A glutamate bordering a patch of aromatic side chains was the most distinctive residue of the binding site on this target, a DUF4296 domain-containing protein from Bacteroidota. The site was largely helical, with hydrophobic surfaces flanked by charged residues. All structures and outcomes described here were computed predictions, and none was tested experimentally.

Target sequence: MRKSLVFSLWCLAALLFSCGEKVKEQPSLSNEKISHIMADLFTAEAATNGLSGYPKDSLMQVYFKQVLDMHGVSKEEYEKDLRLISNDLPRMEAIVKNAEALLSPEKKEENTENK

Starting design, a 70-residue minibinder: SKEDEKLLILYRIIKLQVKIVRFVRKFIKEKAEEAEEGDEEVEEEIAKVISIAQTLLEILDTIVEIVVNQ

A model of the two together, with the target as the first chain:
Amino acid sequence: MRKSLVFSLWCLAALLFSCGEKVKEQPSLSNEKISHIMADLFTAEAATNGLSGYPKDSLMQVYFKQVLDMHGVSKEEYEKDLRLISNDLPRMEAIVKNAEALLSPEKKEENTENK
Amino acid sequence: SKEDEKLLILYRIIKLQVKIVRFVRKFIKEKAEEAEEGDEEVEEEIAKVISIAQTLLEILDTIVEIVVNQ
């Protein structure tokens, strides 16, 4: 009982630490800004549903540019920030969760996504 | 363009990393609820899944570095 719970917590912690090396550099964009951009990208990706392969990739690249332009963020800047958060799994998960919350029914004035 | 492709790859890698973490968390929670008394077979199964997930996440981190530094 207690061994199973302690083992589970230890294993979960090891997973997070093993992939989350110390990030020497912080992203230039705030977590909130990164999350808002990502929420818009989720919506744009949903608009590509029904496509697959190269056509989906091509359209998604166009939407990526449009979303970044709307937020006044360069591709280079966002690429750097995505790289930095990919090395910080707890922060990355929080950013993605926040982006999903922005699309939730409670804040759905601008979108219609379920839950 | 190459920058557009990098961004799309990074975006997809991040979503995959989050899916892996969420799957492992759900798996551990469900197995812990099924374990009646600290079943050692369940603990071994959890350790294997976490080991596999750690390997996958390390591979994805390496891919990110390759994509960014190419």
């Amino acid at each position: 009982m207690r061994k199973s719970l302690v083992f589970s917590l230890w294993c979960l912690a090891a997973l997070l630490f093993s992939c989350g090396e110390k990030v020497k550099e912080q992203p230039s964009l705030s977590n909130e800004k990164i999350s808002h951009i990502m929420a818009d990208l989720f919506t744009a990706e949903a608009a590509t549903n029904g496509l697959s392969g190269y056509p989906k990739d091509s359209l998604m690249q166009v939407y990526f540019k449009q979303v970044l332009d709307m937020h006044g963020v360069s591709k280079e800047e966002y690429e750097k920030d995505l790289r930095l958060i990919s090395n910080d799994l707890p922060r990355m998960e929080a950013i993605v969760k926040n982006a999903e919350a922005l699309l939730s029914p409670e804040k759905k004035e601008e979108n219609t996504e379920n839950k | 363009s190459k920058e557009d492709e990098k961004l799309l790859i990074l975006y997809r890698i991040i979503k995959l990393q989050v899916k892996i973490v969420r799957f492992v968390r759900k798996f551990i929670k469900e197995k812990a609820e099924e374990a009646e008394e600290g079943d050692e077979e369940v603990e071994e199964e959890i350790a294997k899944v976490i080991s596999i997930a750690q390997t996958l996440l390390e591979i994805l981190d390496t891919i990110v570095e390759i994509v960014v530094n190419q």

The binder's first helix made most of the initial contacts, including a hydrogen bond from its Tyr11 to that glutamate, the target's Glu45. The second helix touched the target more sparsely. Each round mutated the running best, initially the starting design, and was compared with it.

## Round 1: position 37

The binder's glutamate 37, a loop residue with no stable contact with the target, was changed to arginine. The variant ranked about level with the running best and was not kept. The arginine only grazed the target's Ser4, so charge probably mattered little at this peripheral position.

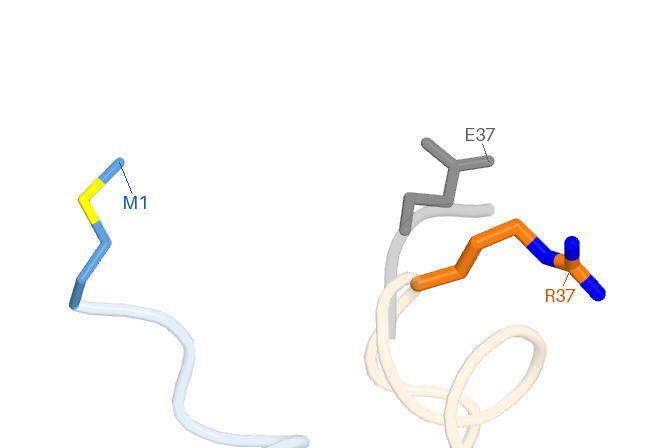
Glutamate 37 to arginine near the target's Met1, with the old side chain in gray, the new one in orange and target residues in blue. Here and below, any dashes link polar atoms that lie close in one sampled model; the discussion ignores those that don't recur across predictions.

## Round 2: positions 4 and 25

Aspartate 4 became glutamine and arginine 25 became tyrosine, both in the first helix. The aspartate had rested against the target's Gln61 and formed a salt bridge with its Lys75, while the arginine had paired with its Glu93. Together the mutations were predicted to weaken binding greatly, and they were discarded. No reliable pose emerged. Losing charge pairs at widely separated points on the helix was a plausible cause, though neither mutation was tested alone.

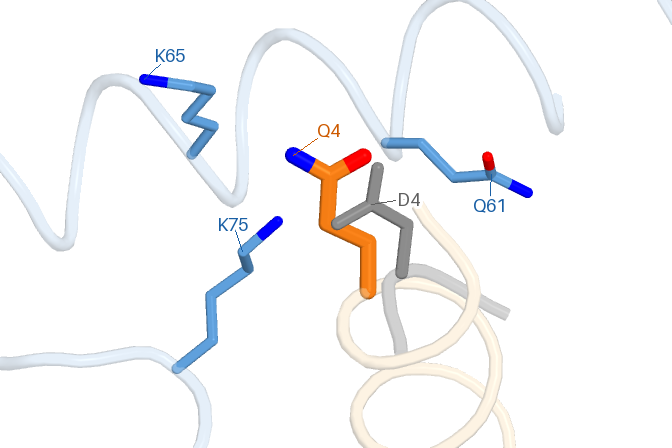
Aspartate 4 to glutamine, overlaid on the earlier pose, with the target's Gln61, Lys65 and Lys75.

## Round 3: positions 37 and 58

Glutamate 37 to arginine was tried again, now with glutamate 58 to glutamine in the second helix. Neither glutamate had held a lasting contact with the target. Predicted binding was essentially unchanged, and the running best stood. Neither replacement engaged the target, which probably explained the indifference.

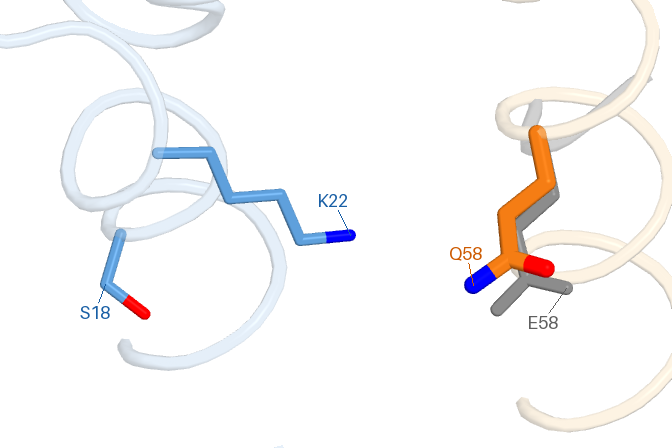
Glutamate 58 to glutamine, with the target's Ser18 and Lys22.

## Round 4: positions 5 and 6

Early in the first helix, glutamate 5 was mutated to isoleucine and lysine 6 to arginine. They had only brushed the target's Gln61 and Glu79, respectively. The variant scored about the same as the running best and was set aside. The isoleucine remained marginal, whereas the arginine formed a salt bridge with Glu79, and the binder's Ile28 reached the target's Leu12. A charge pair at the rim may have added little because water competes for both partners.

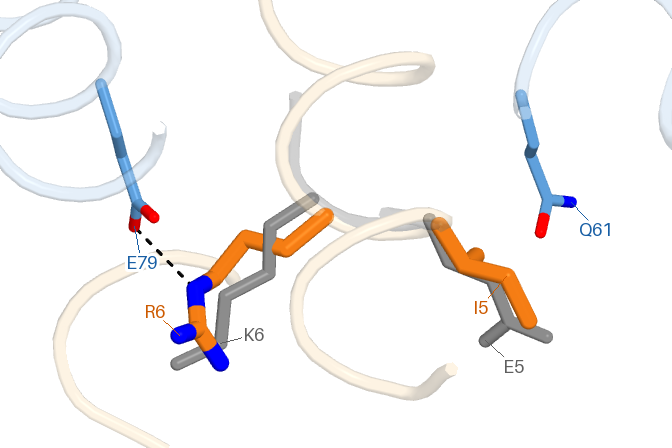
Lysine 6 to arginine and glutamate 5 to isoleucine, with the target's Gln61 and Glu79.

## Round 5: position 7

Leucine 7, in the first helix, was replaced with glutamate. It had nestled among the target's Phe64, Lys75, Tyr78 and Glu79. By the model, the variant was far less likely to bind, and it was rejected. It could not be placed with confidence, probably because a carboxylate is costly to bury against aromatic rings and would also face Glu79.

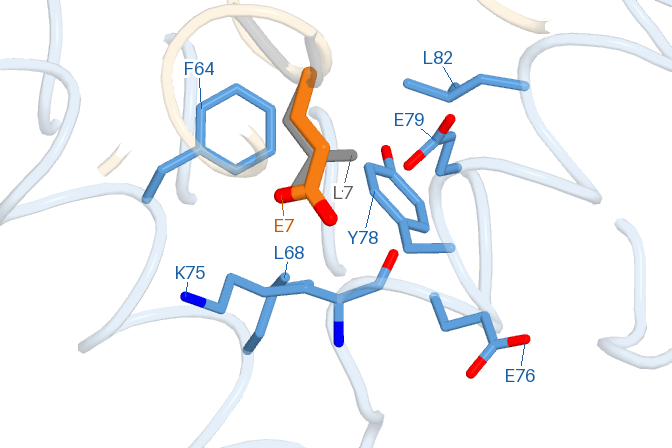
Leucine 7 to glutamate, overlaid on the earlier pose, with target residues including Phe64, Lys75, Tyr78 and Glu79.

## Round 6: position 64

The binder's valine 64, which lay against the target's Arg83 from the second helix, was changed to threonine. The ranking hardly moved, so valine stayed. Threonine made only glancing contact with the target's Ser86. Its similar size and branching may have made it an acceptable substitute at this edge.

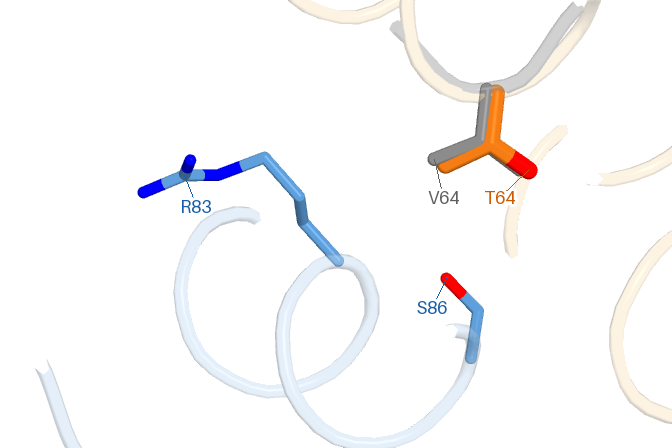
Valine 64 to threonine, with the target's Arg83 and Ser86.

## Round 7: position 14

Isoleucine 14, midway along the first helix, was mutated to tyrosine. It had fitted against the target's Leu82, Ile85 and Met92. This mutation was expected to hurt binding severely and was dropped. The complex had no dependable pose, suggesting that this aliphatic pocket could not accommodate a large ring with a polar tip.

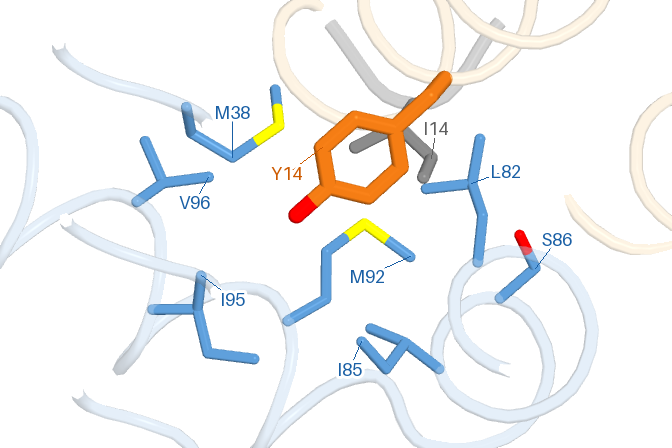
Isoleucine 14 to tyrosine, with target residues including Leu82, Ile85 and Met92.

## Round 8: positions 22 and 68

Arginine 22 was changed to lysine in the first helix, and valine 68 to leucine in the second. The arginine had formed a salt bridge with the target's Glu100, and the valine had touched its Arg83. The variant ranked lower and was not retained. Lysine preserved the bridge, and leucine reached Glu79 as well as Arg83, but the binder's Tyr11 lost its packing against the target's Glu45. That loss may have outweighed the added contact, although it could not be traced to either mutation.

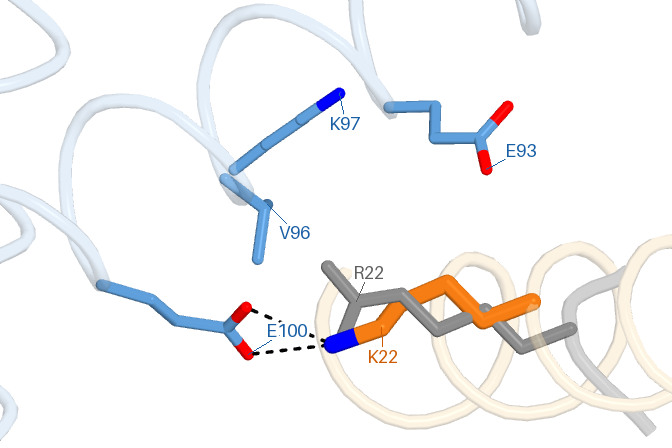
Arginine 22 to lysine, with the target's Glu93, Val96, Lys97 and Glu100.

## Round 9: positions 7 and 8

Leucine 7 became histidine and leucine 8 became asparagine. The former had occupied the site beside the target's Phe64 and Tyr78, and the latter had leaned on its Asp57 and Met60. The pair scored far below the running best and was discarded. The binder's placement became uncertain. As in round 5, polar side chains seemed poorly suited to this nonpolar surface, though the share due to position 8 was unknown.

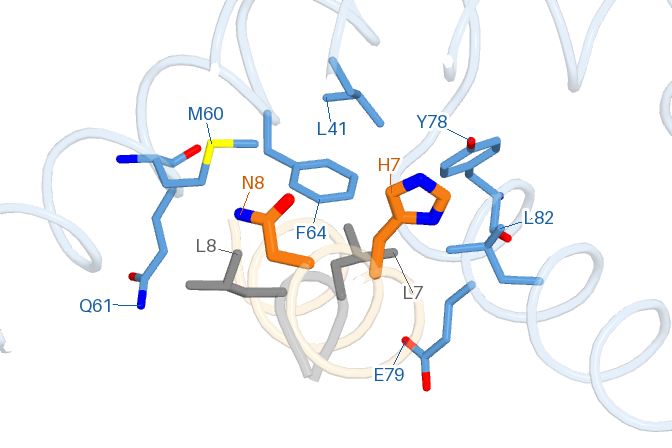
Leucine 7 to histidine and leucine 8 to asparagine, overlaid on the earlier pose, with target residues including Met60, Phe64 and Tyr78.

## Round 10: position 10

Leucine 10, which met the target's Glu79 and Leu82 from the first helix, was mutated to asparagine. Predicted binding weakened sharply, and the leucine was retained. No convincing arrangement of the complex was found. The shorter, polar asparagine probably could not cover Leu82, and it is also less favorable in a helix.

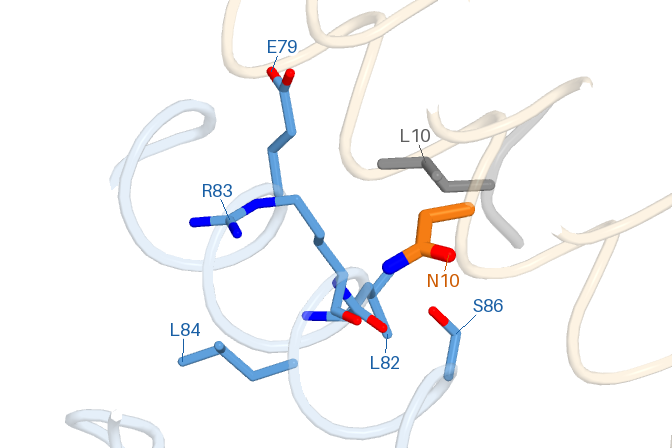
Leucine 10 to asparagine, overlaid on the earlier pose, with target residues including Glu79 and Leu82.

## Round 11: position 61

In the second helix, aspartate 61 was replaced with glutamine. The aspartate had scarcely reached the target's Ser86 and Asn87. The mutation was predicted to strengthen binding, and the variant became the running best. Glutamine hydrogen-bonded to the backbone of the target's Cys19 and Ser86, while the binder's Val21 and Arg25 gained contacts with the target's Leu16 and Leu12, respectively. Being longer and able to donate hydrogen bonds, it probably linked two parts of the target that aspartate could not.

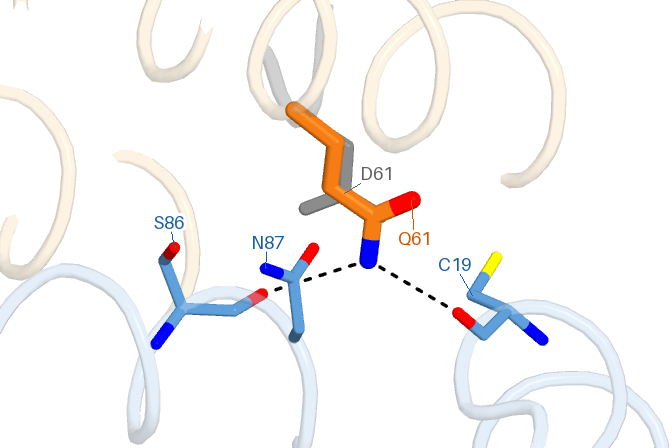
Aspartate 61 to glutamine, with the target's Cys19, Ser86 and Asn87.

## Round 12: positions 6 and 12

Lysine 6 was changed to methionine and arginine 12 to histidine. The lysine had lightly touched the target's Glu79, and the arginine had formed a salt bridge with its Asp57. The model judged this variant less likely to bind, so it was not kept. Methionine settled against Glu79 and the binder's Glu3 met the target's Lys75, but histidine merely skimmed the target's Glu45. Loss of the Asp57 bridge was the likelier cause, since histidine is shorter and mostly uncharged.

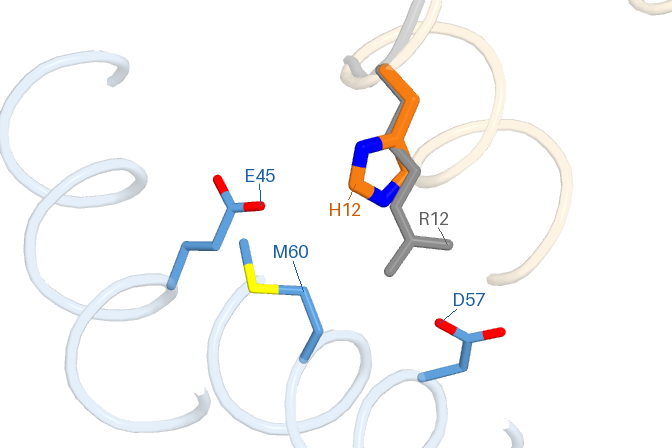
Arginine 12 to histidine, with the target's Glu45, Asp57 and Met60.

## Round 13: positions 22 and 25

Arginine 22 to lysine was combined with arginine 25 to tryptophan. These arginines had paired with the target's Glu100 and Glu93, respectively, and Arg25 also touched its Leu12. The variant ranked far lower and was rejected. Its pose was unresolved. Because lysine had kept its bridge in round 8, suspicion fell on the aromatic residue at position 25, as also introduced in round 2, but no variant isolated it.

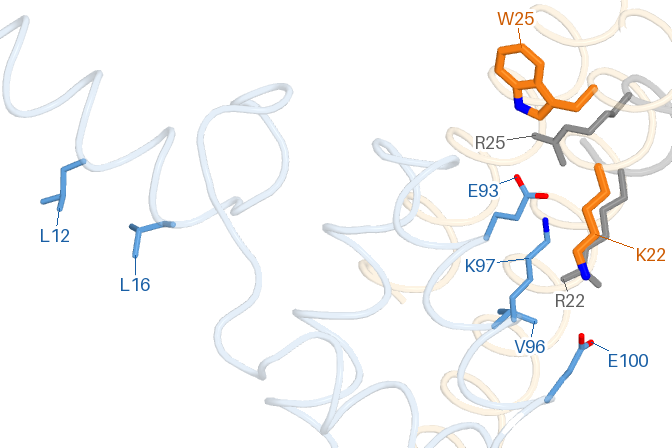
Arginine 25 to tryptophan and arginine 22 to lysine, with target residues including Leu12, Glu93 and Glu100.

## Round 14: position 36

Glutamate 36, a loop residue in faint contact with the target's Met1, was mutated to asparagine. The change was expected neither to help nor to hurt, and it was left out. Asparagine made no persistent contact, again suggesting that the loop contributed little.

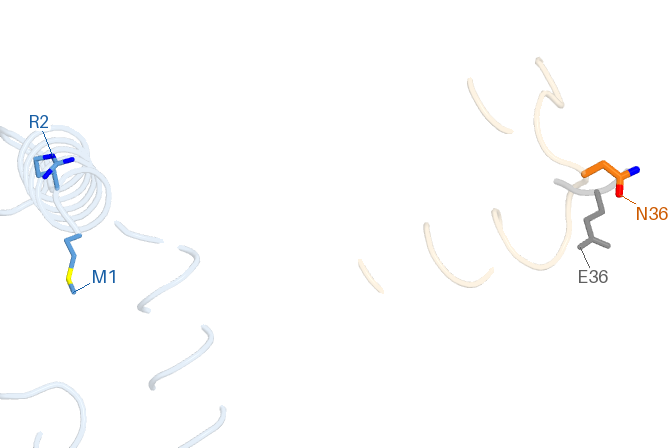
Glutamate 36 to asparagine, with the target's Met1 and Arg2.

## Round 15: positions 32 and 57

Alanine 32, late in the first helix, became leucine, and leucine 57, within the second, became proline. The alanine had touched the target's Leu5, and the leucine its Leu15, Cys19 and Leu89. Binding was predicted to be much weaker, and both mutations were discarded. The pose shifted, leaving the new leucine without a steady partner and the proline just within reach of Leu89. The binder's Val21, Val24 and Arg25 also lost contact with the target's Leu16, Leu15 and Leu12. Proline, which lacks the backbone hydrogen a helix needs, was the more probable culprit.

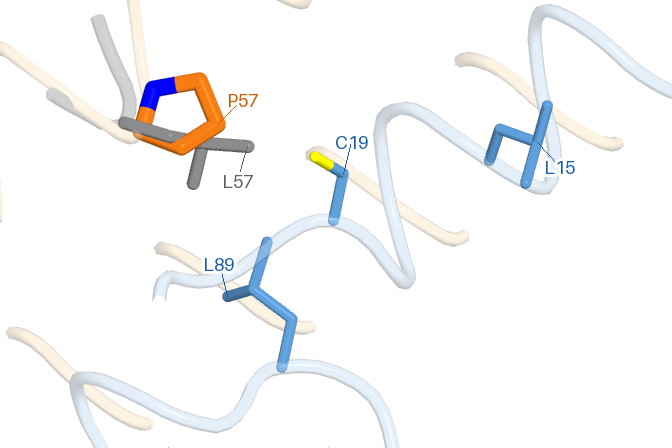
Leucine 57 to proline, with the target's Leu15, Cys19 and Leu89.

## Round 16: positions 21 and 50

Valine 21 was mutated to leucine in the first helix, and isoleucine 50 to valine in the second. They had contacted the target's Leu16 and Cys11, respectively. The variant scored above the running best and replaced it. Leucine spanned both Leu15 and Leu16 of the target, while the smaller valine kept the Cys11 contact. Fuller coverage of this leucine-rich helix may have explained the gain, although the mutations were not separated.

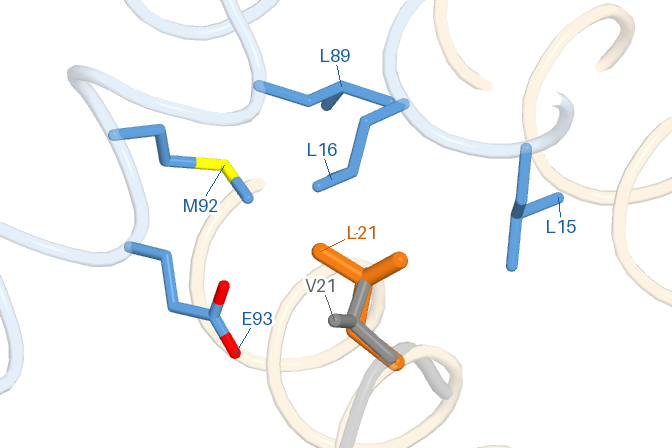
Valine 21 to leucine, with the target's Leu15, Leu16, Leu89, Met92 and Glu93.

## Round 17: positions 17 and 32

Glutamine 17 to methionine was paired with alanine 32 to leucine, both in the first helix. The glutamine had touched the target's Ser86 and Met92 and hydrogen-bonded to the Ser86 backbone, while the alanine now only grazed its Ser8. The combination was expected to help binding and became the running best. Methionine kept both neighbors without the hydrogen bond, and leucine lay against the target's Ser4 and Leu5. The binder's Leu21 and Glu43 gained contacts with the target's Glu93 and Ser4, respectively, while its Arg25 left Leu12. Added nonpolar contact was a plausible reason, but neither mutation could be credited alone.

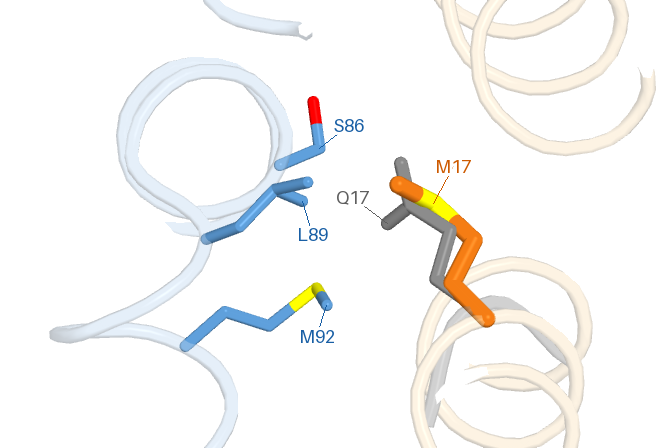
Glutamine 17 to methionine, with the target's Ser86, Leu89 and Met92.

## The final design

The best design overall came from round 17 and ranked far above the start, with a confidently predicted interface. It carried glutamine 17 to methionine, valine 21 to leucine, alanine 32 to leucine, isoleucine 50 to valine and aspartate 61 to glutamine.

Final sequence: SKEDEKLLILYRIIKLMVKILRFVRKFIKEKLEEAEEGDEEVEEEIAKVVSIAQTLLEILQTIVEIVVNQ

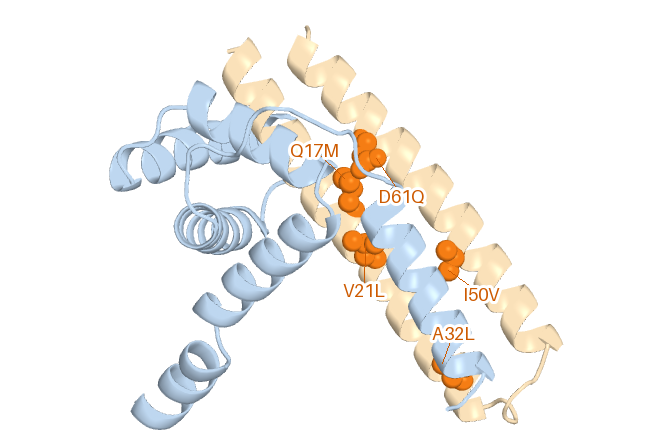
The whole final complex, with the target in pale blue, the binder in pale orange and side chains that differ from the start as orange spheres.

The predictions favored a first helix with aliphatic side chains at binder positions 7, 10 and 14, facing the target's Phe64, Tyr78, Leu82, Ile85 and Met92. The binder's Tyr11 and Lys15, never mutated, held the target's Phe42 and Glu45. Around this core, the favored designs kept an acid at position 4 and arginines at 12, 22 and 25, opposite the target's Lys75, Asp57, Glu100 and Glu93, though these were changed only in combinations.

The predictions also favored glutamine at binder position 61, reaching the target's backbone, and, as parts of paired changes, methionine at 17 and leucines at 21 and 32. Those leucines, with the binder's Leu57, covered the target's N-terminal helix. Changes in the loop made little difference. The features to avoid, by these predictions, were polar residues at positions 7 and 10, a bulky ring at 14 and, less certainly, an aromatic residue at 25 or proline within the second helix.